Side-chain replacements in a minibinder against a Cordyceps HD domain-containing protein

Target sequence: MNASFLADFADDELVSLAALHSYDFMSKLDASHDWEHIVRVASLAARIYRRSIESGELTHETCSLRKIMLAALLHDVADRKYIQPDQDPKTVLFELLTSLGADHSLATDVGVICHGVSYTGEIRDPDAVAALALTHRELAVVQDADRLDAIGAVGIGRLFTYGGAKTTRPLQGSLKHFDEKLLHLVPLMKTGAGSEMGRERTERLRLFKQWWDEECSITNGV

Starting binder, 64 residues: PSPETRRKVRKMRKFFRKYARLKAKVESGTATAAERARFDYMDANFFDIVVALIESNSETDDDD

Computed backbone of the complex, before any changes:
Amino acid sequence: MNASFLADFADDELVSLAALHSYDFMSKLDASHDWEHIVRVASLAARIYRRSIESGELTHETCSLRKIMLAALLHDVADRKYIQPDQDPKTVLFELLTSLGADHSLATDVGVICHGVSYTGEIRDPDAVAALALTHRELAVVQDADRLDAIGAVGIGRLFTYGGAKTTRPLQGSLKHFDEKLLHLVPLMKTGAGSEMGRERTERLRLFKQWWDEECSITNGV
Amino acid sequence: PSPETRRKVRKMRKFFRKYARLKAKVESGTATAAERARFDYMDANFFDIVVALIESNSETDDDD
Repeated sequence: MNASFLADFADDELVSLAALHSYDFMSKLDASHDWEHIVRVASLAARIYRRSIESGELTHETCSLRKIMLAALLHDVADRKYIQPDQDPKTVLFELLTSLGADHSLATDVGVICHGVSYTGEIRDPDAVAALALTHRELAVVQDADRLDAIGAVGIGRLFTYGGAKTTRPLQGSLKHFDEKLLHLVPLMKTGAGSEMGRERTERLRLFKQWWDEECSITNGV
Repeated sequence: PSPETRRKVRKMRKFFRKYARLKAKVESGTATAAERARFDYMDANFFDIVVALIESNSETDDDD
């Protein structure tokens, strides 16, 4: 997964400004939710987009790579956990994007896309998110990319980093969250490419659990 | 955007254009050995270079 997606937007000042803002914001956060996460999500989103165009699942007319990149770069910047209780995430993103030079329609659309990425939001209101993914196809791409970064080898690293940085749970407790959430993400994927990549990464989680269980079990007399 | 922000963005975009140019030469088979080595370095260290450009306080050449 390489980071060359930014080079494809060399002539787009707004994308560069969004990347810089995202870097400045995210680089101060812990390694479970840092700038490298943003880079991986944006790279995954670009790959999903390309594969979806090649397969005919999406078209250039129905899905904007520019909106995808802006949403991927900014999807965590106004997350509820980082803003004041009296701030609205969509308003924060709208004001940010317009301050960087985005027109109002673009700023609104990117805000809607970023809002729809939330797993917790989808579980709370799945019909609303499904409808949103149909009217804003960029959401399907960005959401799949973000969720893919939570599973597989890197996702395992992120989960234990979060557990160590933010909780007092033992190591086994962190692995339990894999079973409660991460193994259920593939059925919620909204693109063919996201589903395919998700199945591959989920098998890595299952193999990791097998190794973990073997190392933690009493194997005497086996 | 602040004058500092504009300088950082200018440095980033200059690097992105150089990367894209070398990538095109490598993919088309027209890159010299030196150009391929430079591209391989830039590709392997892409985001480290971007971060270094963002954190620099000077307008620098991309030839570091």

The site was largely helical and lay near the target's N-terminus. It included a small-residue patch around A3, S4 and A7, an acidic stretch from D11 to E13, and a mostly nonpolar surface running past S16, L17 and L20 to Y23, with W35 and V39 nearby. The binder's first helix lay along the target from S4 to L20, while its second reached A3, L20, Y23 and W35, among others. All structures and outcomes here were computed, with each change judged from a predicted interface rather than measured.

The first step, K23->M in the binder's first helix, was predicted to be strongly deleterious. The lysine had only grazed target S4, yet with methionine no reliable binding arrangement emerged. So slight a contact did not explain the loss. The starting binder remained the best design so far.

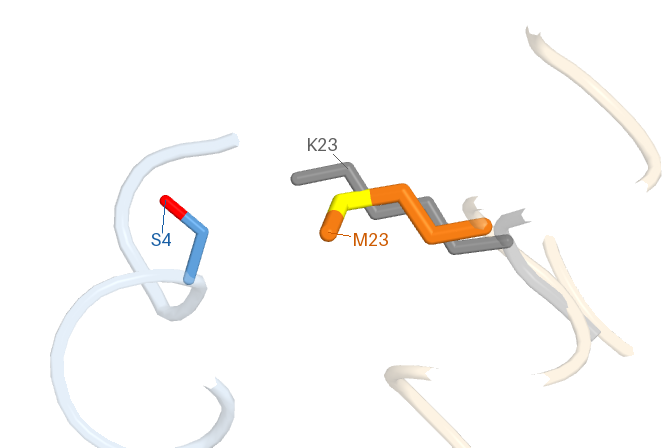
K23->M beside target S4, with the old side chain in gray, the new one in orange and target residues in blue. In every panel, a dashed line is a polar contact in that particular model; the discussion ignores those that don't recur across predictions.

In the second helix, V51->T was predicted to be damaging and was dropped. Valine had rested against target Y23, and the threonine variant could not be placed with confidence. Threonine has nearly the same shape but trades a methyl for a hydroxyl, which suggested that this spot preferred a nonpolar side chain.

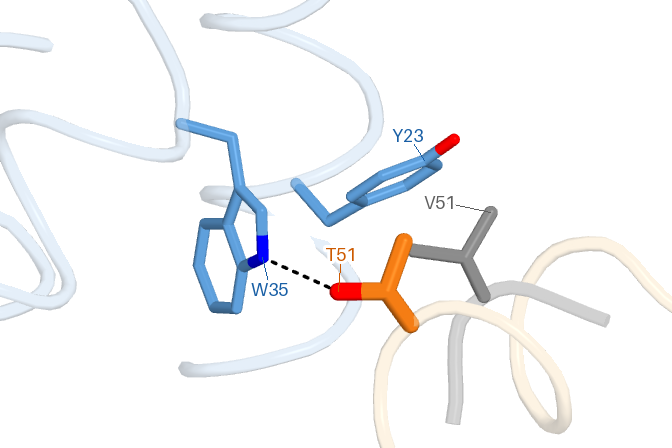
V51->T with target Y23 and W35.

K8->I, in the first helix, was predicted to be neutral and was not kept. Isoleucine lay against target L20 as lysine had, so the positive charge seemed dispensable. Elsewhere, binder E55 gained packing against target Y23, while binder R13 lost its hydrogen bonds to the backbone of target A10 and D11 and its packing on D11.

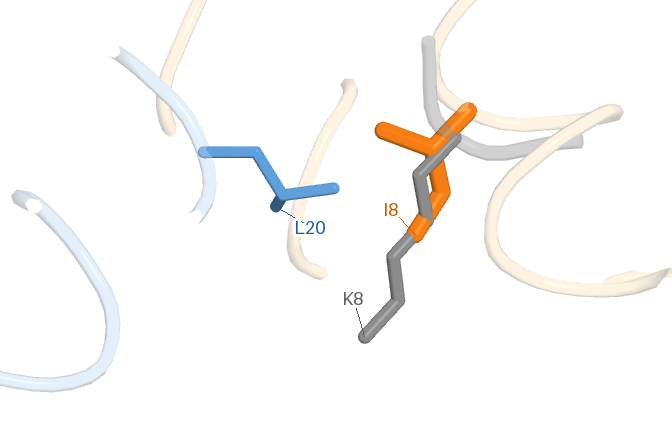
K8->I with target L20.

Farther along that helix, R13->E was predicted to be deleterious and was discarded. Arginine had donated hydrogen bonds to the backbone of target A10 and D11 and packed against D11, E13 and S16. Glutamate retained only target S16, touching it and forming a hydrogen bond. A negative charge was probably unwelcome beside the target's acidic stretch.

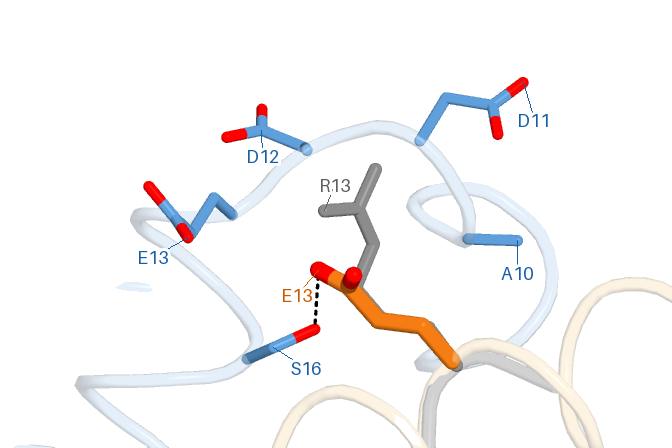
R13->E with target A10, D11, D12, E13 and S16.

The next step, E55->F in the second helix, was predicted to be severely damaging and was set aside. Glutamate had formed a hydrogen bond with target Y23, and with phenylalanine the modelled complex became uncertain. A bulky ring with no polar group could not reproduce that bond.

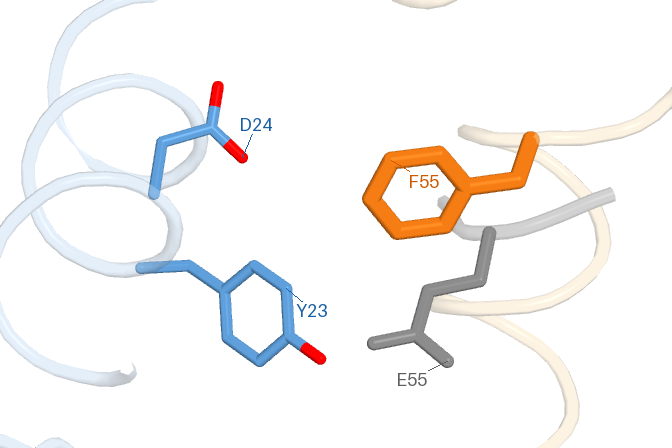
E55->F with target Y23 and D24.

K8->A was predicted to be deleterious and was left behind. Alanine lost the lysine's contact with target L20 and found no lasting substitute. Binder M12 picked up L20 and binder D43 formed hydrogen bonds with target N2, but binder R13 lost its hold on target D11 and E13. Since isoleucine had been tolerated, position 8 appeared to need enough bulk to reach L20, with or without a charge.

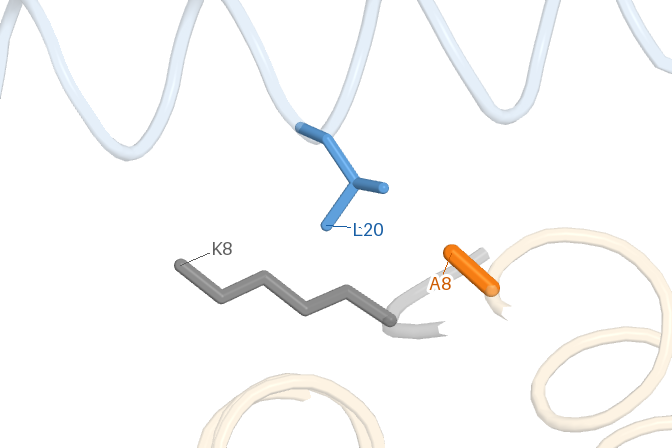
K8->A with target L20.

For V51->H, the predicted effect was strongly deleterious, and valine stayed. Where valine had packed against target Y23, the larger, polar histidine left the binder without a dependable placement. Together with threonine, this pointed to a preference for a compact hydrophobic residue.

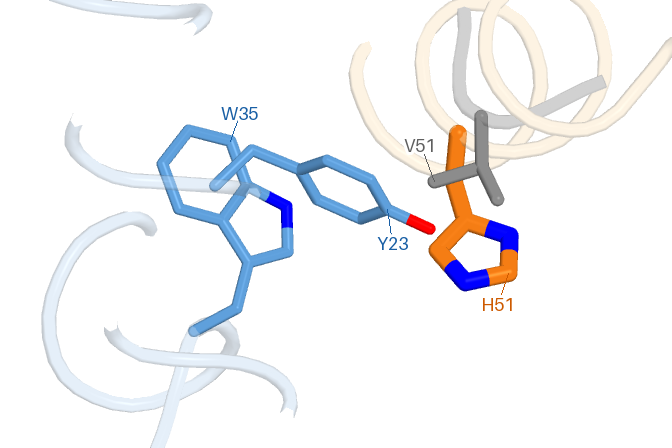
V51->H with target Y23 and W35.

E55->S was predicted to be damaging and was not adopted. The prediction no longer settled on a convincing complex. Serine can form hydrogen bonds, but it was probably too short to reach target Y23 as glutamate had.

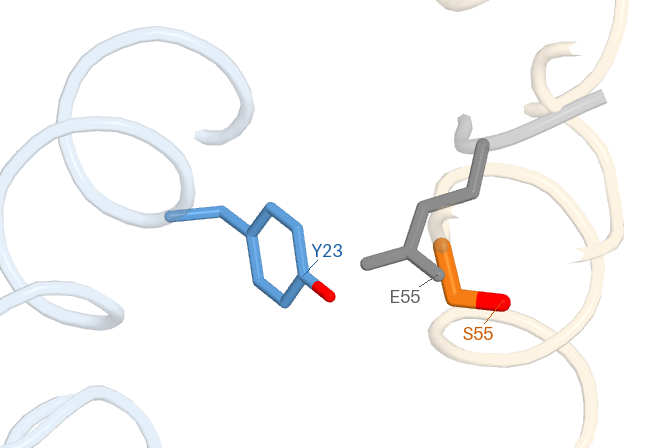
E55->S with target Y23.

The replacement R13->M was predicted to be strongly beneficial. Methionine gave up arginine's hydrogen bonds to the target backbone but kept the packing against D11, E13 and S16. New contacts appeared between binder R17 and target A10, binder F47 and target E36, and binder E55 and target Y23. A flexible, uncharged chain may have covered this surface without the cost of burying a charge, and let its neighbors settle closer. Given this result, glutamate's earlier penalty was more plausibly due to its charge and reduced packing than to the missing backbone bonds. The M13 variant became the best design so far.

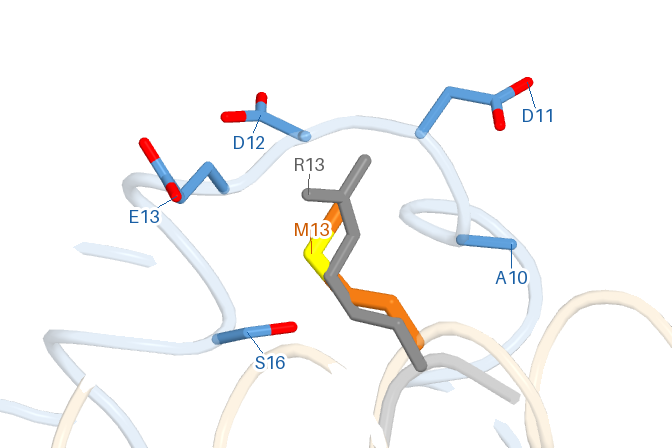
R13->M with target A10, D11, D12, E13 and S16.

On that background, E55->Q was predicted to be tolerated, without a gain, so glutamate stayed. Glutamine preserved the hydrogen bond to target Y23, although it lost the packing there. Set beside serine and phenylalanine, it suggested that reach and a polar tip mattered more than charge.

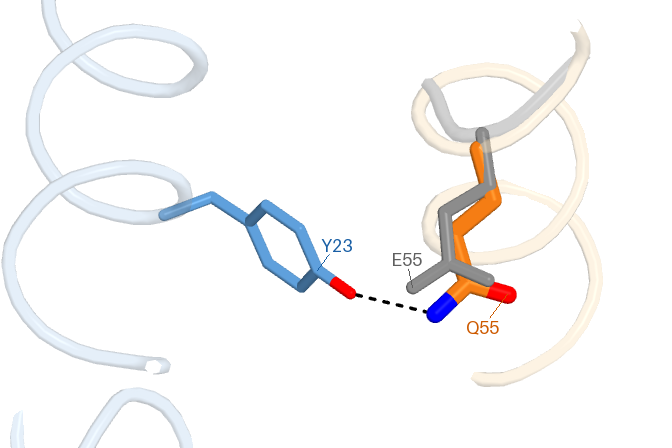
E55->Q with target Y23.

In the first helix, V9->T was predicted to be deleterious and was not retained. Valine had touched target S16 and L17, whereas threonine touched only L17. As at binder position 51, a hydroxyl seemed a poor substitute for a methyl in a packing contact.

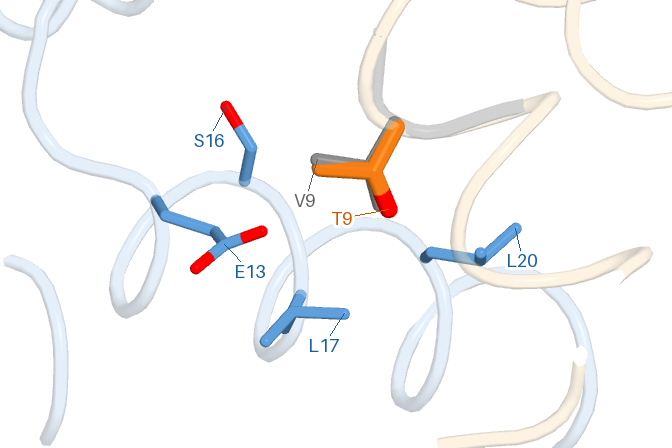
V9->T with target E13, S16, L17 and L20.

F46->Y, in the second helix, was predicted to be highly damaging and was dropped. Phenylalanine had lain across target A3, S4 and A7, and with tyrosine no trustworthy complex was obtained. The added hydroxyl may have lacked room or a hydrogen-bonding partner against these small residues.

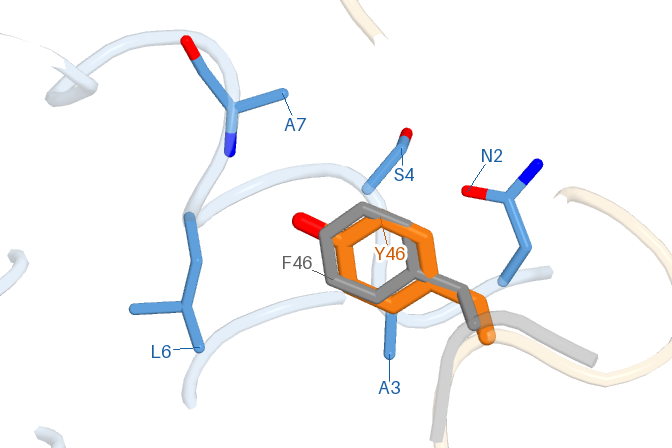
F46->Y with target N2, A3, S4, L6 and A7.

Later in the same helix, I54->L was predicted to be neutral and was not carried forward. Leucine kept isoleucine's packing against target L20 and Y23 and also reached W35. That added contact brought no evident advantage.

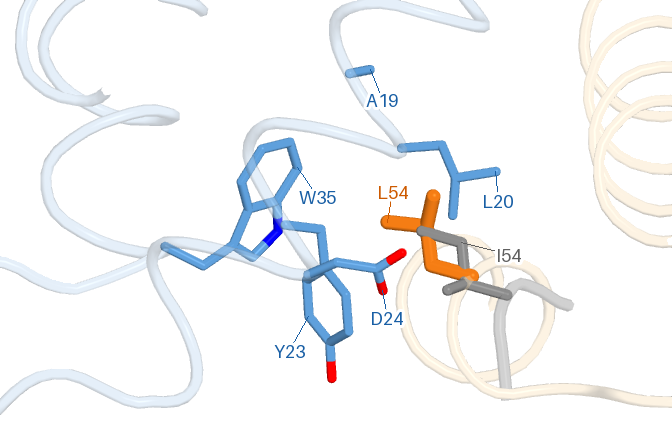
I54->L with target A19, L20, Y23, D24 and W35.

At the same position, I54->M was predicted to be advantageous. Methionine kept target L20 and Y23, reached W35 as leucine had, and extended to A19. Its longer, unbranched chain probably filled this hydrophobic recess more fully than either branched residue. The variant with M13 and M54 became the best design so far.

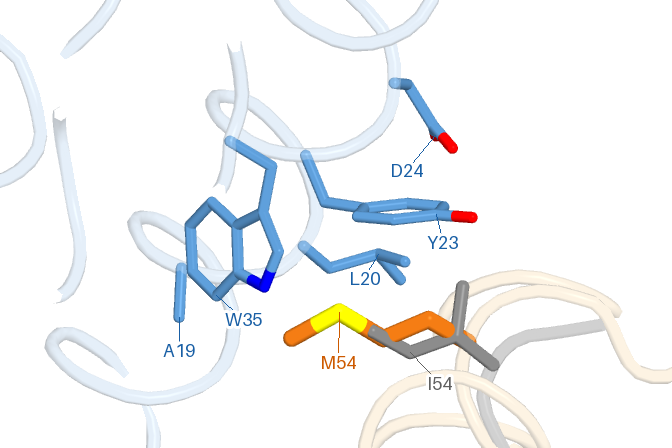
I54->M with target A19, L20, Y23, D24 and W35.

With both methionines present, E55->Q was predicted to be neutral again, and glutamate was retained. This time glutamine kept both the hydrogen bond and the packing with target Y23, supporting the inference that the charge mattered little.

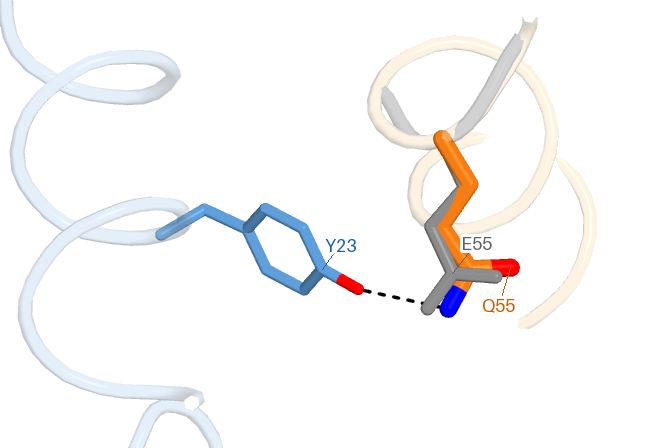
E55->Q with target Y23.

The best design overall carried R13->M and I54->M. Its interface was modelled with confidence and was predicted to be far better than that of the starting binder. In it, binder R17 also formed a salt bridge with target D11, and binder T5 and M12 touched target L20 and S16, respectively.

Final binder: PSPETRRKVRKMMKFFRKYARLKAKVESGTATAAERARFDYMDANFFDIVVALMESNSETDDDD

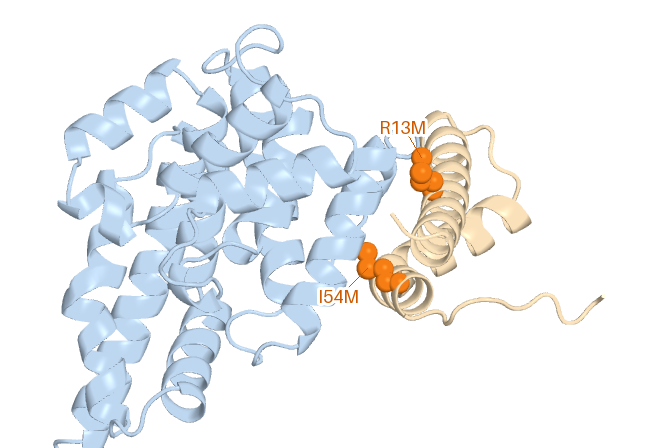
The whole final complex, with the target in pale blue, the binder in pale orange and the side chains that differ from the start as orange spheres.

For this target, the predictions favored mostly nonpolar packing from both binder helices, with a few polar contacts. In the first helix, they favored methionine at 13 against target D11, E13 and S16, valine at 9 against S16 and L17, and a residue at 8 large enough to reach L20. In the second, they favored phenylalanine at 46 over target A3, S4 and A7, valine at 51 against Y23, methionine at 54 among A19, L20, Y23 and W35, and glutamate or glutamine at 55 to hydrogen-bond with Y23. Binder F16, Y19 and F47 also carried the modelled interface, and R17 paired with the acidic stretch, but none of these was varied.

The predictions argued against an acidic residue at binder position 13, added hydroxyls at 9, 46 or 51, histidine at 51, alanine at 8, and a short or purely hydrophobic side chain at 55. They also favored keeping binder K23 over methionine, despite how little it touched the target.